Client: The target is a bacterial methylated-DNA--protein-cysteine methyltransferase, or one domain of it: MSEPLSFFTIASPIGTLYALTDSQALFYLGYRSDDARHYASRHSLTVKSTESPLTAPLRQELSAYFAGRLRRFTLPLQLLGTPFQLSVWQALSTIPYGRTASYKDIALAVKNPQASRAVGGANHHNPISIIIPCHRVICADGKMGGYGGGLARKEYLLSLEHRLGSS

The starting minibinder has 71 residues: MKKYNAEVSVRPWYDEETGKITAEFILSRDITLKEAKKLVKKLKSKGFKAYIKGDKIYIIGDFDEILKLLQ

Predicted complex (target, then binder):
Amino acid sequence: MSEPLSFFTIASPIGTLYALTDSQALFYLGYRSDDARHYASRHSLTVKSTESPLTAPLRQELSAYFAGRLRRFTLPLQLLGTPFQLSVWQALSTIPYGRTASYKDIALAVKNPQASRAVGGANHHNPISIIIPCHRVICADGKMGGYGGGLARKEYLLSLEHRLGSS
Amino acid sequence: MKKYNAEVSVRPWYDEETGKITAEFILSRDITLKEAKKLVKKLKSKGFKAYIKGDKIYIIGDFDEILKLLQ
């Protein structure tokens, strides 16, 4: 039996963030309340609380990230996905702050060079926005591609990381 | 080893001794107990920590190595 989750919000420069945690790990971070509720329902996760031991540390790290003071998150994560999704999310996590990779780069990293479209699907299903950095994946020609939170948020995150990475 | 396409639950962490990601994978059993016991025995012979608890199979080891086995 899994531990019940906490559901809470975090203010940010790109809008309200919606988080699901248990007492030990972050399960979900996204941009829409409905998507967070769907994630919990889809994975048969019970929500009973509005905060956890992770609430304050998560707010602190996100605040530091948006202020340009944090480049690597340290919160424990609990990931639910297929082996392919997990391989993609792990490959995303190797893209350094302020850097980007192409969909083709990620497909090659997961040993499936024909899988660029499937990589896009796994990016769309990223359960933990910002922390698993799917915003750092762009098209090989430099175009943005898609983003589950909308292109304005993707542009904001990339601009933030580029400005601070060059200073 | 046959592909495992169902969802798994994974807790990863950075292992400072190896410089790699270690993880606990939790798989829901969709196979018989006999088949699950054979899988666990095979995983142990390859050096993974593995065991059955309830309707789940637990595997602890290198993140990339375990993913390779499941694919």

Where does it sit?

Consultant: All structures and outcomes here come from prediction, not measurement. The binder's first strand pairs with a target strand: its Val8 and Val10 form backbone hydrogen bonds with target Gly81 and Leu79, while its Ser9 and Arg11 hydrogen-bond to target Gln78. Binder Glu7 reaches target Arg42 and His43. The binder's second helix and tail lay Phe63, Leu67, Leu70 and Gln71 against a target helix bearing Pro83, Leu86, Ser87 and Gln90. Each design is built on and compared with the best so far, the reference.

Client: What do R11N, V40I and Q71K do?

Consultant: Predicted affinity is far lower, and no reliable pose emerges. In the reference, binder Arg11 lies along target Gln78 and binder Gln71 touches target Pro83, while binder Val40 makes no lasting target contact. Asparagine may be too short to replace arginine, but the substitutions cannot be separated.

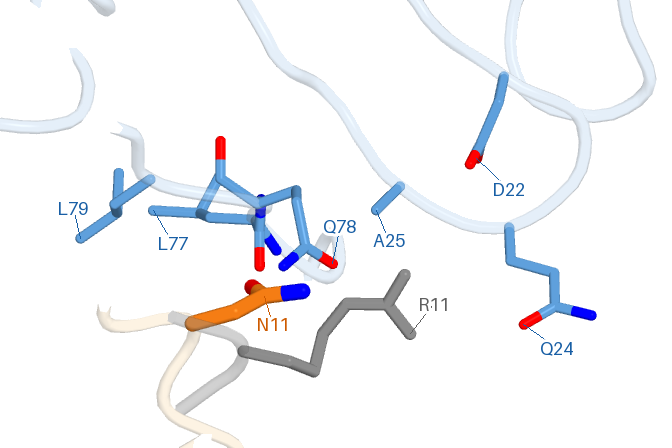
R11N is laid onto the earlier pose near target Asp22 and Gln78, with the old side chain gray, the new one orange and target residues blue. The close-ups each come from a single predicted structure, whose polar contacts are dashed; the description keeps to bonds found in a majority of the models.

Client: And P12K, W13Y, T18K and I60E?

Consultant: This design comes out ahead in the prediction and becomes the reference, carrying all four forward. Binder Pro12 only grazes the target, whereas Lys12 pairs its backbone with target Leu77 and hydrogen-bonds to target Gln90. Proline lacks a backbone NH, so replacing it plausibly extends the strand pairing. Binder Tyr13 also rests on target Pro76, where tryptophan has no steady contact. Binder positions 18 and 60 stay out of the interface.

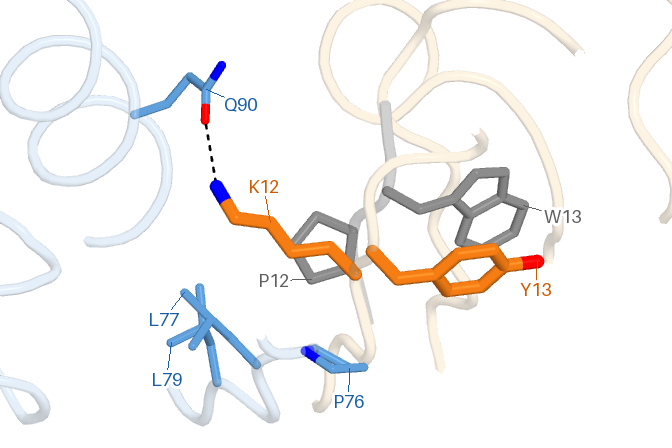
P12K and W13Y are shown with target Pro76, Leu77, Leu79 and Gln90.

Client: How about A6L, V10I, Y13G and F63W?

Consultant: Together they are predicted to be very harmful, leaving no trustworthy pose. In the reference, binder Ala6 is peripheral, while binder Val10, Tyr13 and Phe63 touch target Leu86, Pro76 and Gln90 respectively. Larger side chains may crowd the target helix, and glycine may loosen the binder strand.

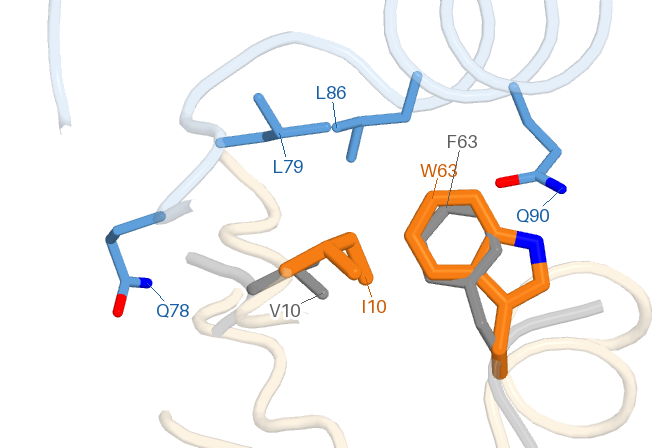
V10I and F63W appear beside target Leu79, Leu86 and Gln90.

Client: What happens with Y13M, D64T, L67Y and L70W?

Consultant: The design falls far behind in the prediction. Binder Met13 and Trp70 keep the contacts with target Pro76 and Pro83. However, Thr64 loses the aspartate's hydrogen bond to target Gln90, Tyr67 trades target Leu86 for Phe84, and binder Glu7 leaves target Leu80 and Gly81. Bulky rings may seat the helices less well.

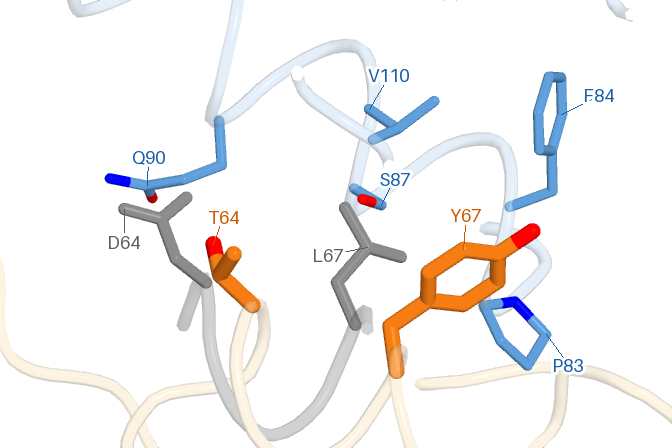
L67Y and D64T are shown near target Pro83, Phe84, Ser87 and Gln90, with the old binder laid onto the new pose.

Client: And N5Y, K12Y and Q71M?

Consultant: Predicted affinity is much lower. Binder Tyr12 keeps the backbone bond to target Leu77 and touches Leu79, but lacks lysine's hydrogen bond to target Gln90. Binder Tyr5 settles against target Pro83, while position 71 moves from that proline to target Ser87. The added packing may not repay the lost polar contact.

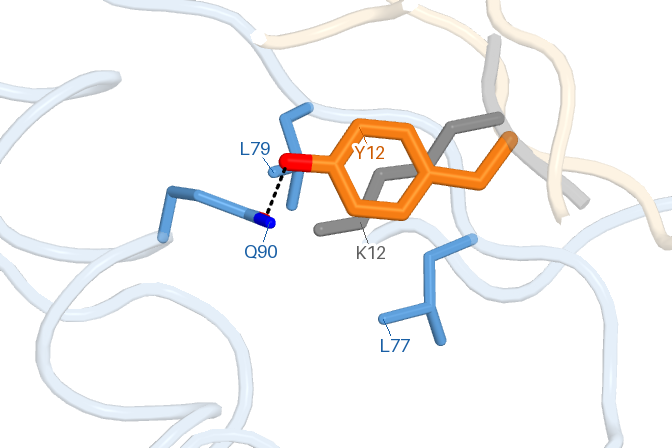
K12Y is shown with target Leu77, Leu79 and Gln90.

Client: What about V8F, V10I and K12V?

Consultant: They are predicted to do great harm, and the binder cannot be placed with confidence. All three positions pair with the target backbone in the reference, and both valines touch target Leu86. The new residues suit strands in general, so side-chain fit is the likelier problem.

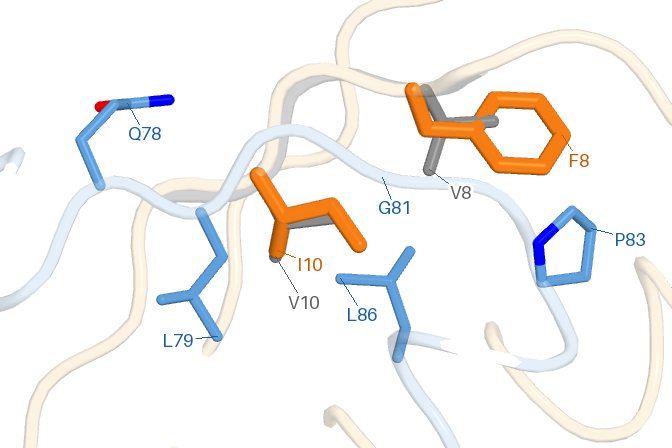
V10I and V8F appear with target Leu79, Gly81, Pro83 and Leu86.

Client: How do A6V, V10I, R11I and F63I fare?

Consultant: Far behind in the prediction, with no dependable pose. In the reference, binder Arg11 forms a salt bridge with target Asp22 and hydrogen-bonds to target Gln24 and Gln78. An isoleucine side chain can do neither, though the changes facing the target helix could matter as much.

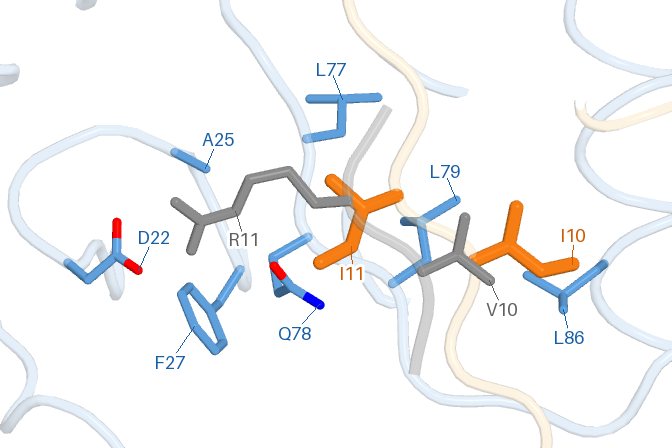
R11I and V10I are laid onto the earlier pose near target Asp22, Gln78 and Leu86.

Client: And N5M, V10A and R11Y?

Consultant: Predicted affinity drops sharply, and the pose is unresolved. Binder Asn5 is marginal in the reference, so the strand substitutions are the stronger suspects: alanine offers less to target Leu86 than valine, and tyrosine has no charge for target Asp22.

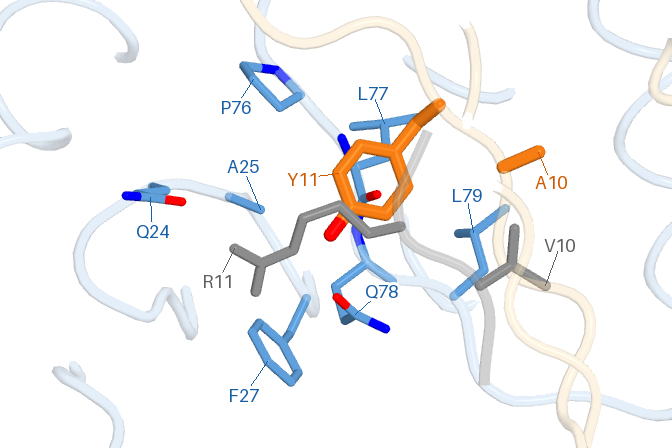
R11Y and V10A are laid onto the earlier pose near target Gln24, Gln78 and Leu79.

Client: What do E24K, D30N and D64N do?

Consultant: They are predicted to be helpful, and this design becomes the reference. The contacts do not explain it: binder positions 24 and 30 have no steady target contact before or after, and Asn64 only brushes target Gln90, to which the aspartate hydrogen-bonds. Each substitution removes a negative charge, so a broader electrostatic effect is possible.

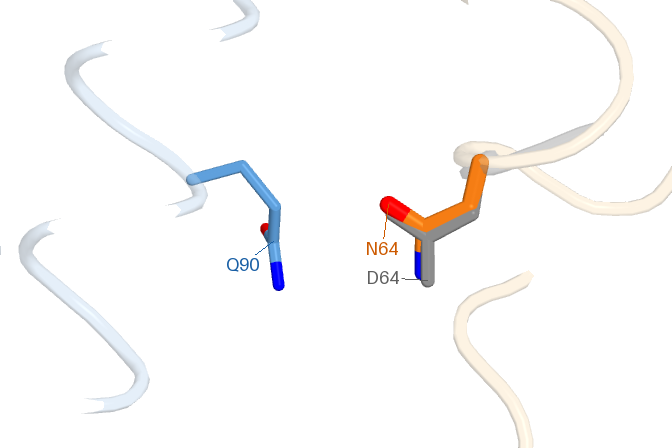
D64N is shown beside target Gln90.

Client: How about E7T, V10D, F63N and Q71H?

Consultant: Predicted affinity is far lower, without a credible pose. In the reference, binder Glu7 and Gln71 hydrogen-bond to target His43 and Ser87, and both bonds are put at risk. Aspartate at binder position 10 would set a charge against hydrophobic target Leu86, and Asn63 removes the ring covering target Gln90.

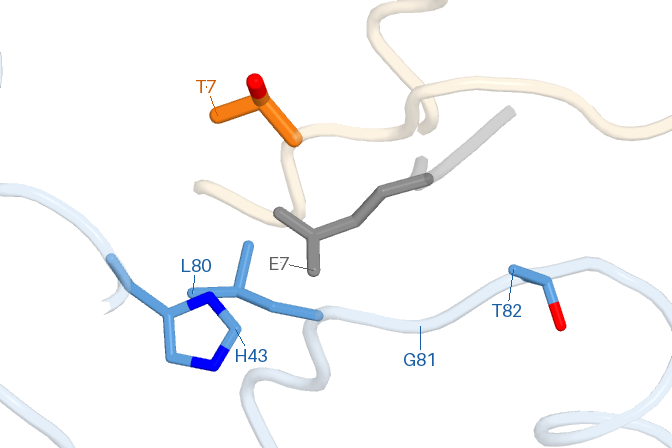
E7T is laid onto the earlier pose near target His43, Leu80 and Gly81.

Client: And S9V, V10L and Q71I?

Consultant: The prediction puts this design far behind and finds no convincing pose. Nonpolar side chains at binder positions 9 and 71 cannot hydrogen-bond to target Gln78 and Ser87. Leucine at position 10 stays hydrophobic but may fit target Leu86 less well than the compact valine.

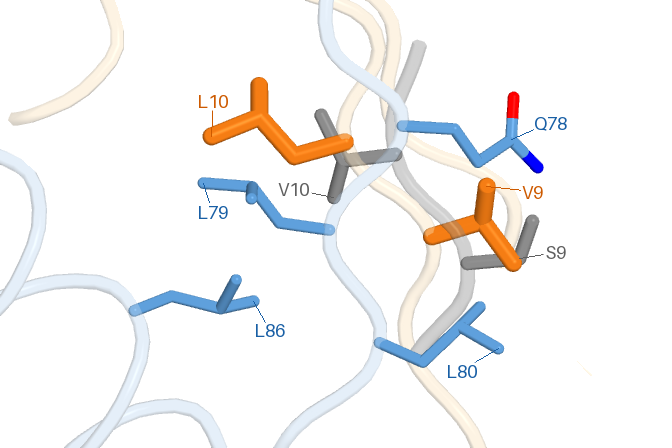
V10L and S9V appear with target Gln78, Leu79, Leu80 and Leu86.

Client: What happens with A6P, E7Y, K18T and E60I?

Consultant: The set is predicted to be very harmful, which the contacts hardly explain. Binder Pro6 gains packing against target Pro83 as binder Gln71 loses it, and Tyr7 retains the hydrogen bond to target His43. K18T and E60I restore starting residues outside the interface, and an indirect effect from them cannot be excluded.

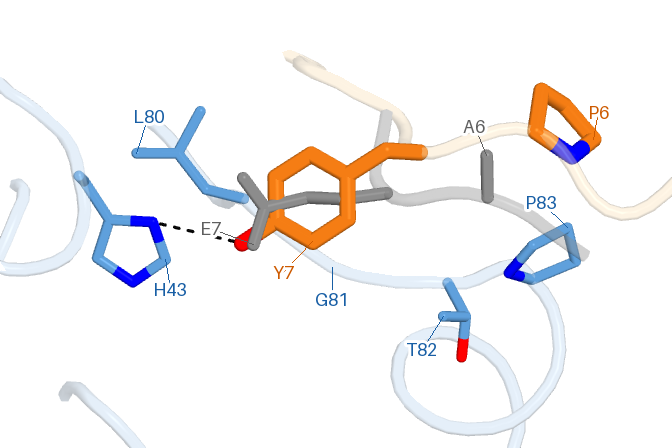
E7Y and A6P are shown with target His43, Leu80, Gly81 and Pro83.

Client: What about A6L, I21L and K38E?

Consultant: Predicted affinity is much lower. Binder Leu6 presses on target Pro83, which alanine only skims, but binder Leu67 loses that proline and binder Glu7 loses target Leu80 and Gly81. The new leucine may displace more useful contacts. Binder position 21 still just grazes target Gln90, and position 38 stays clear.

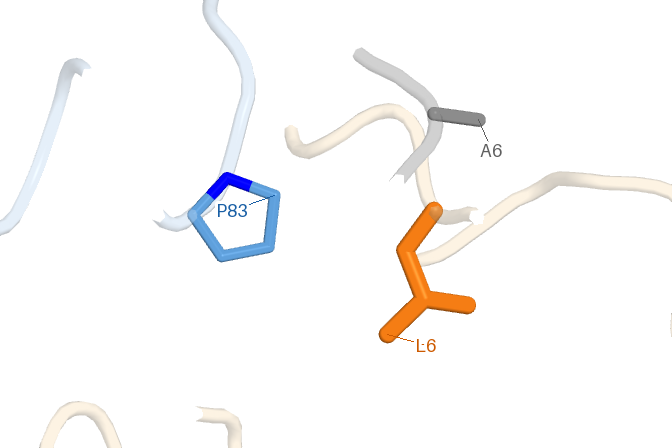
A6L is shown beside target Pro83.

Client: And N5Y, S9A, Y14D and Q71N?

Consultant: This design comes out far behind in the prediction. Binder Asp14 gains a salt bridge with target Arg72, Asn71 still hydrogen-bonds to target Ser87, and Tyr5 remains marginal. The losses may outweigh that gain: Ala9 gives up the bond to target Gln78, position 71 leaves target Pro83, and binder Lys12 no longer lies against target Leu77 and Leu79.

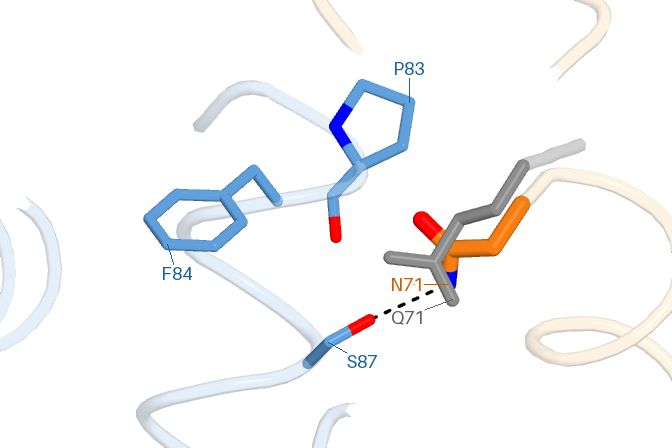
Q71N appears with target Pro83, Phe84 and Ser87.

Client: How do S9L, K12W, Y13I and F63N fare?

Consultant: Predicted affinity falls steeply, and the placement is uncertain. In the reference, binder Lys12 runs past target Leu77 and Leu79 and hydrogen-bonds to target Gln90, which a rigid tryptophan probably cannot mimic. The other substitutions replace residues contacting target Gln78, Pro76 and Gln90, so the blame may be shared.

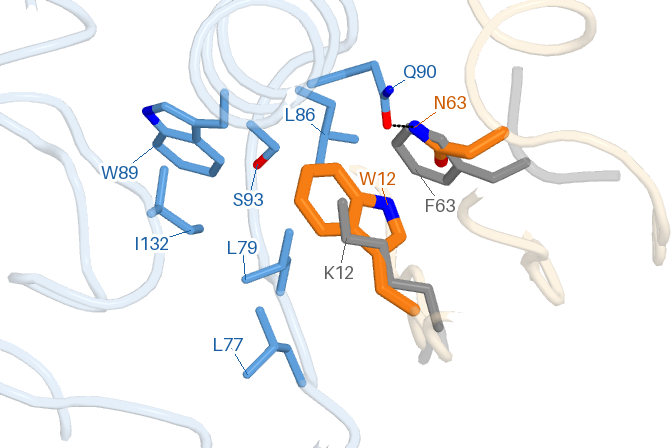
K12W and F63N are shown with target Leu77, Leu79, Trp89 and Gln90.

Client: And E7H, S9E, Y13L and L67Y?

Consultant: They are predicted to be very harmful, and the pose shifts. Binder position 13 moves from target Pro76 to Leu79, Trp89 and Gln90. Binder positions 7, 9 and 12 lose their hydrogen bonds to target His43, Gln78 and Gln90, and Tyr67 again misses target Leu86. The new hydrophobic contacts apparently do not compensate.

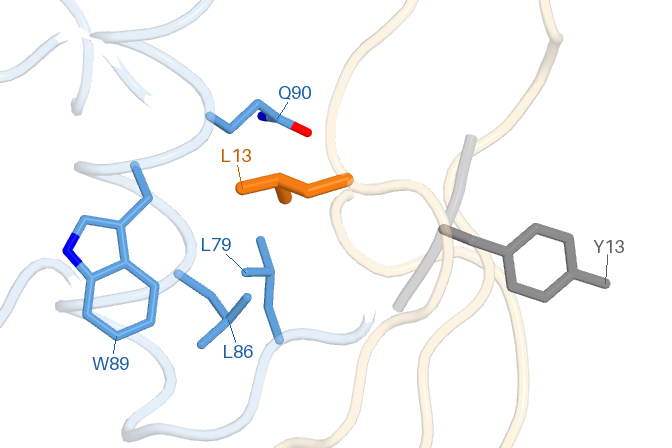
Y13L is shown near target Leu79, Trp89 and Gln90, with the old binder laid onto the new pose.

Client: Which design is best overall?

Consultant: The one carrying P12K, W13Y, T18K, I60E, E24K, D30N and D64N, with a confidently modelled interface and higher predicted affinity than the start: MKKYNAEVSVRKYYDEEKGKITAKFILSRNITLKEAKKLVKKLKSKGFKAYIKGDKIYIEGDFNEILKLLQ

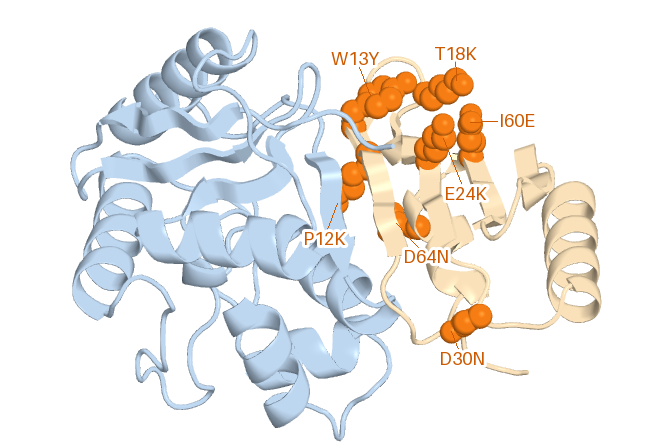
The final complex shows the target pale blue, the binder pale orange and side chains that differ from the start as orange spheres.

Client: What does this target want from a binder?

Consultant: The predictions favor a strand whose positions 8, 10 and 12 pair with the backbone of target Gly81, Leu79 and Leu77. On the binder, they favor compact valines at 8 and 10, hydrogen-bonding Glu7 and Ser9 for target His43 and Gln78, positive Arg11 for target Asp22, flexible Lys12 for target Gln90, and Tyr13 against target Pro76. Facing the target helix, they favor hydrophobic binder Phe63, Leu67 and Leu70, with polar Gln71 for target Ser87. Fewer acidic surface residues may help.

They disfavor extra bulk against the target helix and trading hydrogen bonds for packing. Every design replacing binder Val10, Arg11 or Phe63 lacks a reliable pose. Because the substitutions always come in groups, each single-position preference remains an inference.